The binder covered a patch of the target, a META domain-containing protein from Capnocytophaga, made up of a short strand, the loops on either side of it and one face of a helix. In the starting model it also lay against the target's N-terminal segment.

Target sequence: MNKIKLTLFVLSAIFMQSCANQSTAKKEEATPQAETTTNKLPNPQLEGQWTILHIKGVKLVKNTHSIYMKVDLQKKTISGSDSCNNYTGMITTVTDSELVFSPVASTLRLCPEVEYDGAFHTALQETVSYKIEQDNLHLFNKEGEEVLTFLKKNEK

Starting sequence of the 66-residue minibinder: NLNFYFEFDEDFSEDEVIEGMEKVAKRFGFDFDPKNVPAFLQKLMMMPSKEKRKFLIELLEVLRGR

Computed backbone of the complex, before any changes:
Amino acid sequence: MNKIKLTLFVLSAIFMQSCANQSTAKKEEATPQAETTTNKLPNPQLEGQWTILHIKGVKLVKNTHSIYMKVDLQKKTISGSDSCNNYTGMITTVTDSELVFSPVASTLRLCPEVEYDGAFHTALQETVSYKIEQDNLHLFNKEGEEVLTFLKKNEK
Amino acid sequence: NLNFYFEFDEDFSEDEVIEGMEKVAKRFGFDFDPKNVPAFLQKLMMMPSKEKRKFLIELLEVLRGR
């Protein structure tokens, strides 16, 4: 019999419950805003593959060991490797500055020498905004701290 | 239906894996809801690598020892 193949793909469909618990903080200050938040277009340079340079809370990423994120703006997906497992997810918000991901689906491989995968996934899920400077992609949490830095991979 | 991807040599059913996760989660003192396995897997993915590895080793031992 073959290995059991379990993917967290369904996880992305249940995302909203956690966010709903937070809405109690302040609800009525906001007047109904139809959808002015979606008028800003994503930076087209986001499209493509990005290799990790820095993860917050990790001293020096000595080896950039195949941690990468591929962004598909047409499908609004991300995919890649955390150095051990492959992951996929949805982009739930993207504008010229905003970038928010769904919870991601991932494989559950056992890798004895991996160090950064937990920190990578934590930073990915904390991301709310981005900035591109030349070939560097900077992702930021809601406190404005840079949580991830990537280098654009040549598509050849 | 739940779609998970494990890299084990053995074949285990989805129900066996979920049951094993519940047992190991209990040992670790983690909350585990069998009706919301995806949420638990998210927490597992974001754990420090050492703790995640320890959980997966114990899960494999439970699955193989049964």

All structures and binding changes below were computed from modelled interfaces, not measured. Each design was made from the template, meaning the best design up to that point.

At the start, the binder's strand formed backbone hydrogen bonds with target Leu6, Thr7 and Leu108. Its second helix placed Gln42, Met45 and Met46 against the target around Val104 and His121, and its third helix covered target Leu110 and Asp117.

## Design 1: F4M+D11P+S49D

F4M+D11P+S49D was predicted to be strongly deleterious, and the binder could not be placed reliably. In the template, binder Phe4 lay along target Leu6 to Leu8, binder Asp11 bonded to the target's N-terminal backbone, and binder Ser49 hydrogen-bonded to target Glu115 and Asp117. An aspartate beside those acidic residues may have been repelled, although S49D was not tested alone.

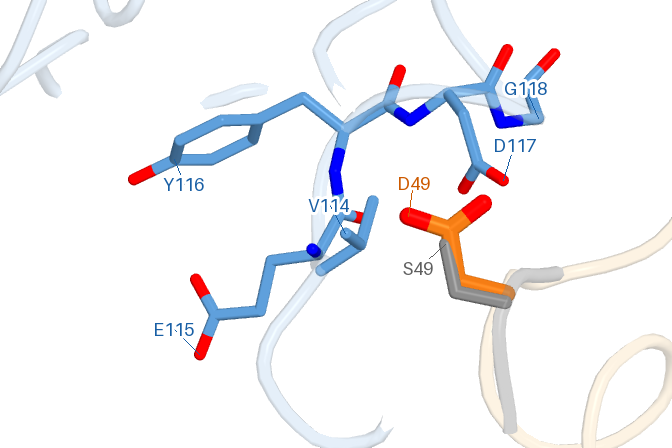
S49D laid onto the template's pose, with the old side chain gray, the new one orange and target residues Val114 to Gly118 blue. Here and below, any dashes link polar atoms that lie close in one sampled model; the text follows the consensus of the predictions, so the two can differ.

## Design 2: S13Y+M47Q+R53M

S13Y+M47Q+R53M scored far below the template and gave no dependable pose. The binder's loop residues Ser13 and Met47 had only grazed the target, whereas Arg53, in the third helix, had rested on target Leu110 and Pro112 and bonded to the Pro112 backbone. A methionine side chain cannot donate that hydrogen bond, but any of the three mutations could have contributed.

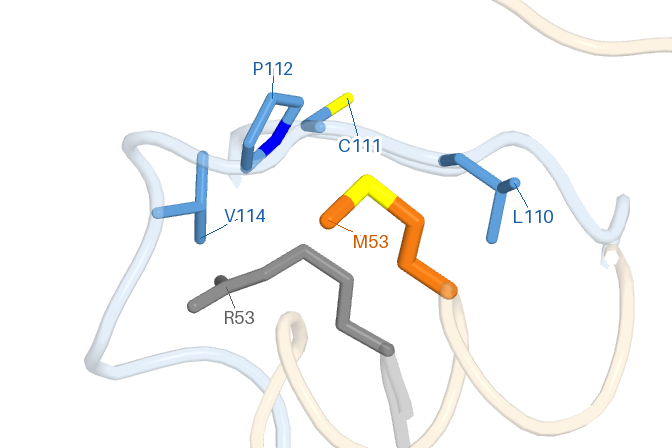
R53M beside target Leu110, Cys111, Pro112 and Val114.

## Design 3: M45I

M45I was predicted to improve binding and was carried forward in the new template. Met45, in the binder's second helix, had touched target Leu8, Val104 and Ser106. Isoleucine kept Val104 and Ser106 and exchanged Leu8 for His121. Its compact, branched side chain probably fitted better between the target's strand and helix.

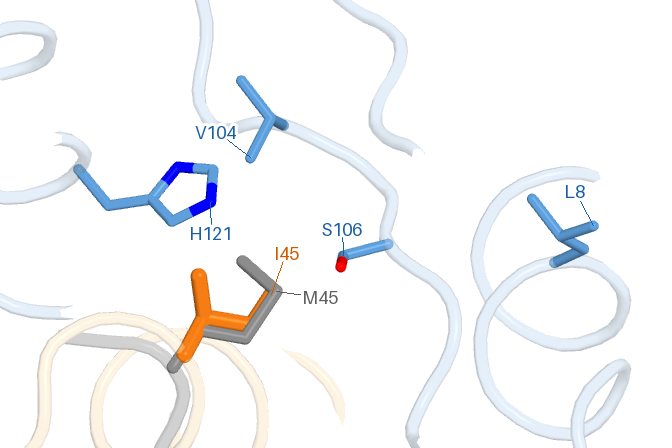
M45I among target Leu8, Val104, Ser106 and His121.

## Design 4: M46I

With M46I, predicted affinity decreased. Binder Met46 had stretched along the target helix, over His121, Thr122 and Gln125, while isoleucine reached only His121. The substitution that helped one position earlier thus cost contacts here, suggesting that this site needs a longer reach.

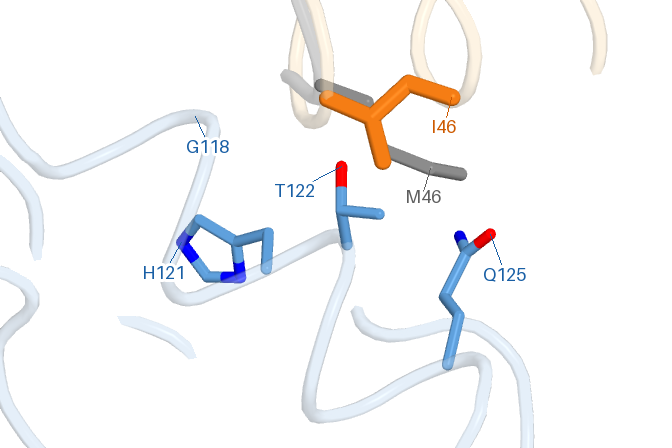
M46I facing target Gly118, His121, Thr122 and Gln125.

## Design 5: E7K+S13N+S49N

E7K+S13N+S49N was predicted to impair binding severely, leaving the binder's placement uncertain. Binder Glu7 had formed a salt bridge with target Arg109, which lysine would be expected to repel. Asparagine may also have been too large to reproduce the hydrogen bonds from binder Ser49 to target Glu115 and Asp117. Binder Ser13 had no lasting contact to lose.

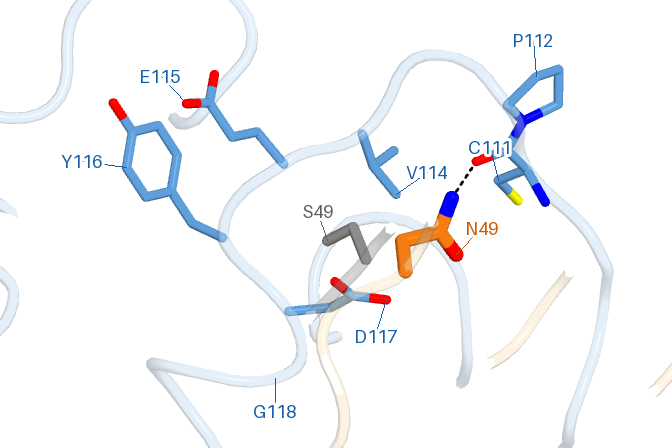
S49N with nearby target residues, including Val114, Glu115 and Asp117.

## Design 6: F6R

F6R was predicted to be neutral and was not kept. In this template, Phe6 of the binder's strand made no consistent contact with the target, and neither did arginine, which may explain why so different a side chain was tolerated. The pose shifted and binder Ile45 left target Val104 at no evident cost.

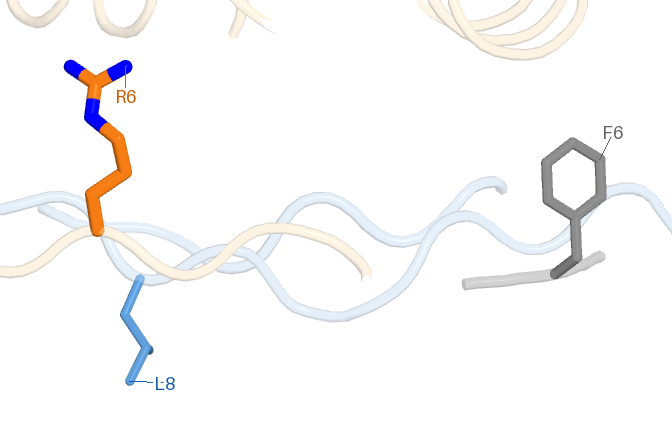
F6R near target Leu8, with the old binder laid onto the new pose.

## Design 7: V17E+M46L+R53I

Predicted binding was greatly reduced by V17E+M46L+R53I, and no trustworthy complex emerged. Binder Met46 and Arg53 both gave way to shorter, branched residues, which may have fallen short of target Thr122 and Pro112, respectively. Val17, in the binder's first helix, did not consistently touch the target in this template, though a charge there could have disturbed the binder's own fold.

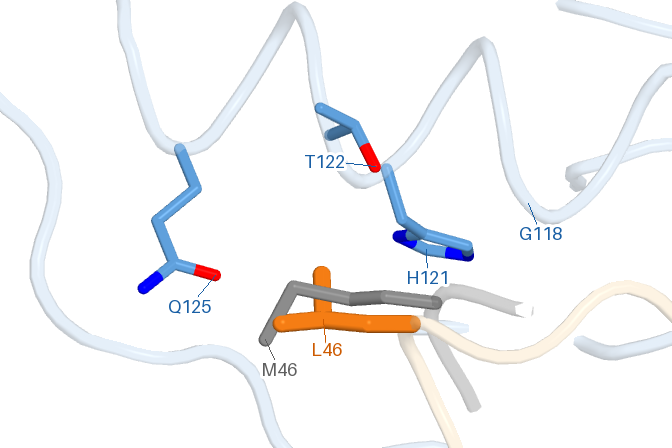
M46L facing target Gly118, His121, Thr122 and Gln125.

## Design 8: Q42D+K52S+I57L

Q42D+K52S+I57L scored far below the template, with no reliable binding mode. Binder Gln42 had lain against target Pro103 and bonded to the Val104 backbone, and aspartate is shorter and lacks its amide donor. Serine could not replace the salt bridge from binder Lys52 to target Asp117, and I57L reshaped a side chain resting on target Leu110. These possible costs could not be separated.

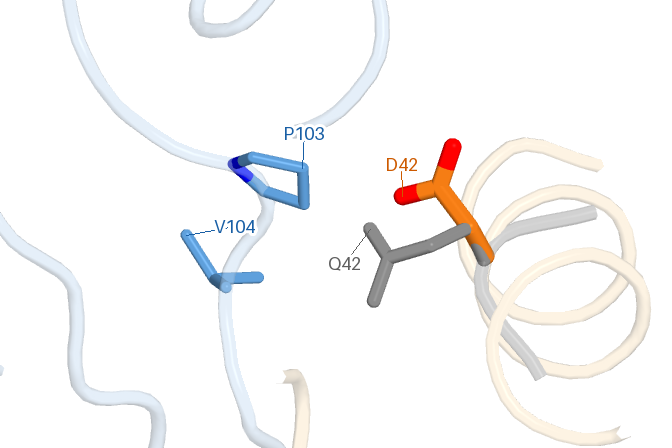
Q42D laid onto the template's pose, beside target Pro103 and Val104.

## Design 9: E14K

E14K left predicted binding essentially unchanged and was not carried forward. Neither glutamate nor lysine at this site in the binder's first helix held a contact with the target. The pose moved and the salt bridge from binder Glu7 to target Arg109 was lost, suggesting that this pair was dispensable.

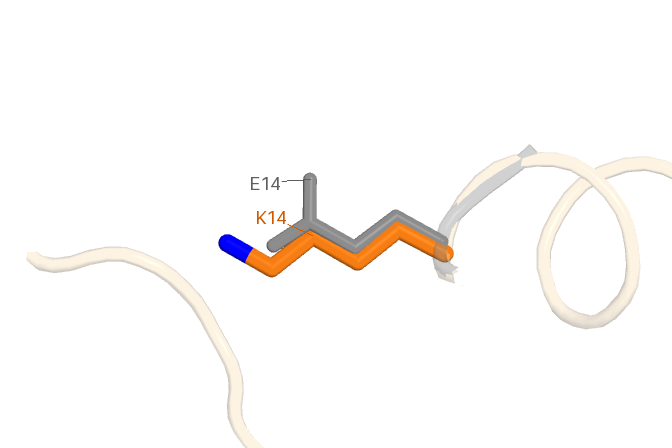
E14K with the old binder laid onto the new pose and no target residue close enough to draw.

## Design 10: P38F+I45Y+I57W

P38F+I45Y+I57W was predicted to be highly deleterious, and its pose was unresolved. Binder Pro38 had touched target Val10, binder Ile45 had sat among target Val104, Ser106 and His121, and binder Ile57 had met target Leu110. Each became a large aromatic residue, so crowding at one or more of these sites is a plausible cause.

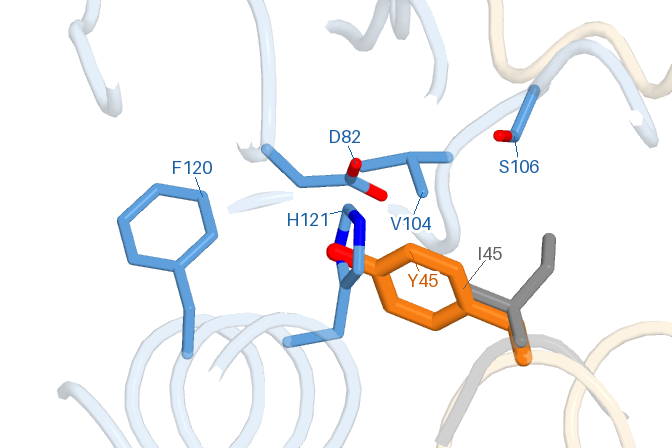
I45Y laid onto the template's pose, among target Asp82, Val104, Ser106, Phe120 and His121.

## Design 11: E10Q+F12L+R53M

Predicted affinity decreased with E10Q+F12L+R53M. Binder loop positions 10 and 12 had no persistent target contact before or after, and Met53 covered target Leu110 and Pro112 as arginine had. The pose shifted, separating binder Glu7 from target Arg109 and binder Ile45 from target Val104. Each of those losses had also occurred in a neutral design, so the contacts do not clearly explain the decrease.

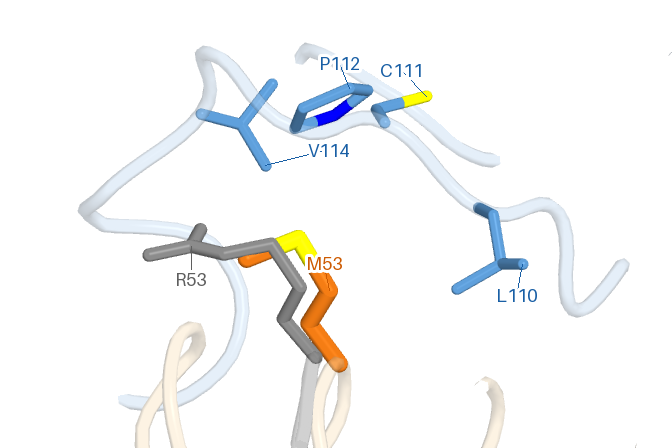
R53M against target Leu110, Cys111, Pro112 and Val114.

## Design 12: F4T+L41Y+S49R

F4T+L41Y+S49R was predicted to impair binding greatly, and the complex could not be modelled with confidence. In this template, binder Phe4 had no stable contact and binder Leu41 only brushed target Leu108, but binder Ser49 was tucked against target Val114, Glu115 and Asp117. Arginine complements the charge there, yet may have been too bulky. The other two mutations could also have upset the binder's internal packing.

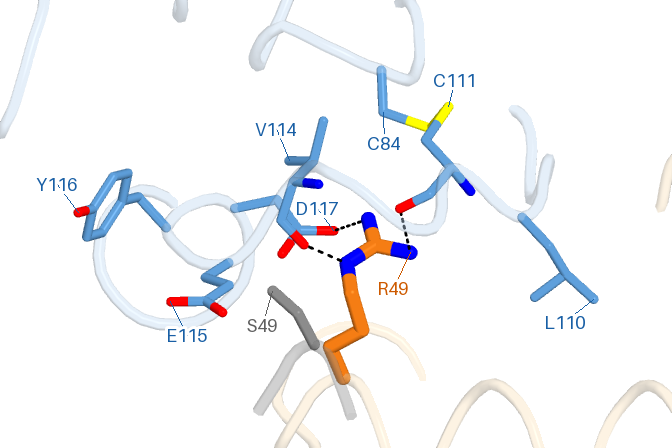
S49R among target residues including Leu110, Val114, Glu115 and Asp117.

## Design 13: I45W

I45W sharply reduced predicted binding and left no credible pose. As a single mutation, it showed directly how sensitive this binder position was. The space bounded by target Val104, Ser106 and His121 had accepted methionine and favored isoleucine, and was probably too small for a rigid indole ring. The result with tyrosine in design 10 fits that reading.

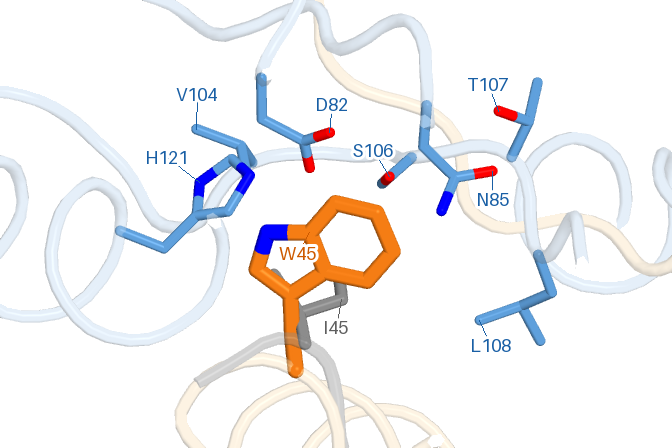
I45W laid onto the template's pose, with target residues including Val104, Ser106, Leu108 and His121.

## Design 14: F4V+E14D+R53G

F4V+E14D+R53G scored far below the template, with no well-defined placement. Neither Phe4 nor Glu14 of the binder had held a regular contact with the target. Glycine at binder position 53 removed the side chain covering target Leu110 and Pro112 and may have loosened the third helix, although its effect was not isolated.

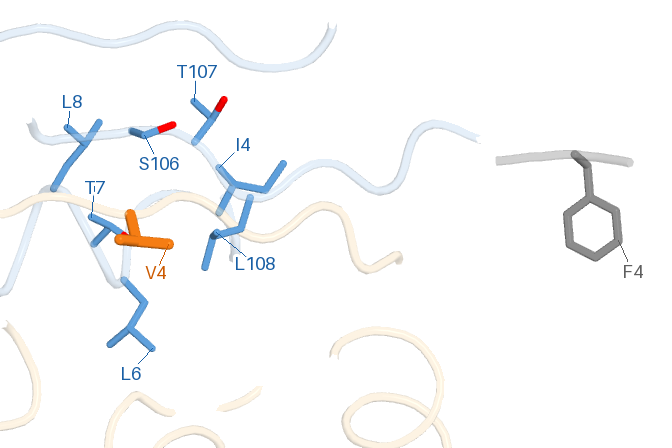
F4V laid onto the template's pose, near target Ile4, Leu6 to Leu8 and Ser106 to Leu108.

## Design 15: E7D+P38N+M46Q

E7D+P38N+M46Q was predicted to be strongly beneficial, and all three mutations joined M45I in the template. Binder Asp7 kept the salt bridge with target Arg109, while binder Asn38 gave up proline's contact with target Val10. Binder Gln46 lost target Gln125 but still lay on His121 and Thr122, and added a backbone hydrogen bond with Thr122. Glutamine is unbranched and about as long as methionine, which may be why it kept a reach that isoleucine lacked.

The pose also shifted. Binder Asn3 now touched target Ala105 and paired with the Ser106 backbone, and binder Phe4 settled on Ser106, while binder Ile45 left target Val104 and Ser106. Closer pairing with the target's strand may account for part of the gain, but no single mutation can be credited.

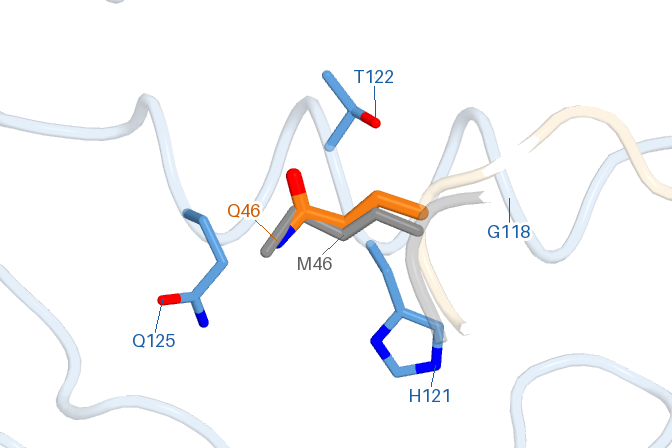
M46Q facing target Gly118, His121, Thr122 and Gln125.

## Design 16: N3P+Y5N+M21L

Predicted affinity decreased steeply with N3P+Y5N+M21L, and the binder had no convincing pose. Binder Asn3 and Tyr5 had made backbone hydrogen bonds to the target strand at Ser106 and Leu108. Proline lacks a backbone NH and asparagine is a poor strand former, so either could have disrupted that pairing. Met21, in the binder's first helix, had not engaged the target.

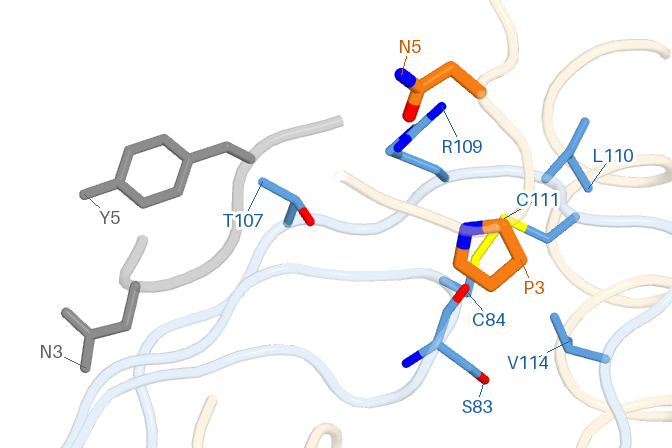
N3P and Y5N laid onto the template's pose, with target residues including Thr107, Arg109 and Leu110.

## Design 17: Y5I

Y5I was predicted to be neutral, and the template was retained. Binder Ile5 kept the backbone hydrogen bonds to target Ser106 and Leu108, and binder Asp7 gained one to Leu108 with no clear benefit. Position 5 appeared to work through its main chain, which both tyrosine and isoleucine readily hold in an extended shape.

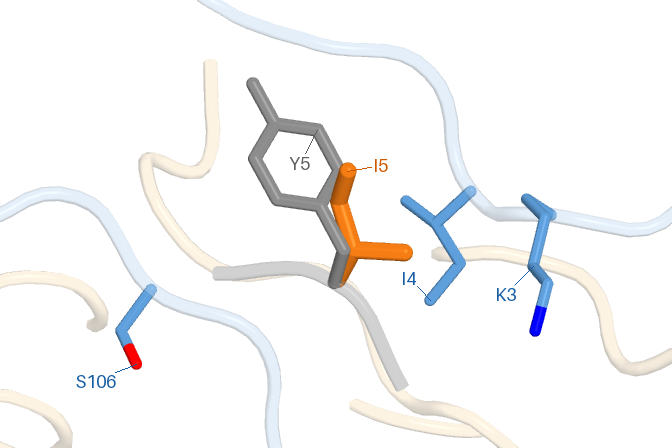
Y5I near target Lys3, Ile4 and Ser106, with the old binder laid onto the new pose.

## Final design and target preferences

Design 15 was the best overall. It carried E7D+P38N+M45I+M46Q, scored far above the starting binder and had a confidently predicted interface.

Final sequence: NLNFYFDFDEDFSEDEVIEGMEKVAKRFGFDFDPKNVNAFLQKLIQMPSKEKRKFLIELLEVLRGR

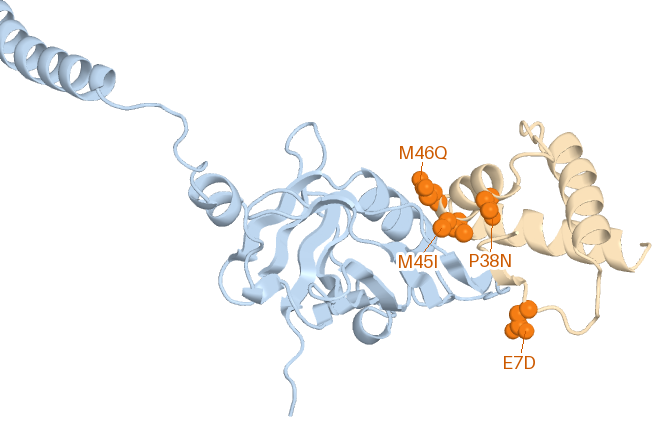
The whole final complex, with the target pale blue, the binder pale orange and the side chains that differ from the start as orange spheres.

The predictions favor a binder that pairs its backbone with target Ser106 and Leu108 through positions 3 and 5, with a strand-forming residue such as tyrosine or isoleucine at 5. In the second helix, they favor a compact aliphatic residue at 45 against target His121, and a long, unbranched one at 46, glutamine or methionine, that reaches target Thr122. These two positions have the most direct support, from single mutations.

The remaining preferences are inferred from contacts and combined mutations. Hydrophobic side chains cover the target's leucines, with binder Phe4, Phe6 and Leu41 on Leu108 and binder Leu56 and Ile57 on Leu110. Polar binder residues surround them: an acid at 7 for target Arg109, glutamine at 42 for the target's Val104 backbone, a small serine at 49 for target Glu115 and Asp117, lysine at 52 for Asp117, and arginine at 53 for the target's backbone at Cys111.

The predictions argue against tryptophan at binder position 45 and isoleucine at 46. With less certainty, they also disfavor tyrosine at 45, larger or charged residues at 49, a positive charge at 7, shorter side chains at 42, 52 or 53, and residues that disrupt the pairing at 3 or 5.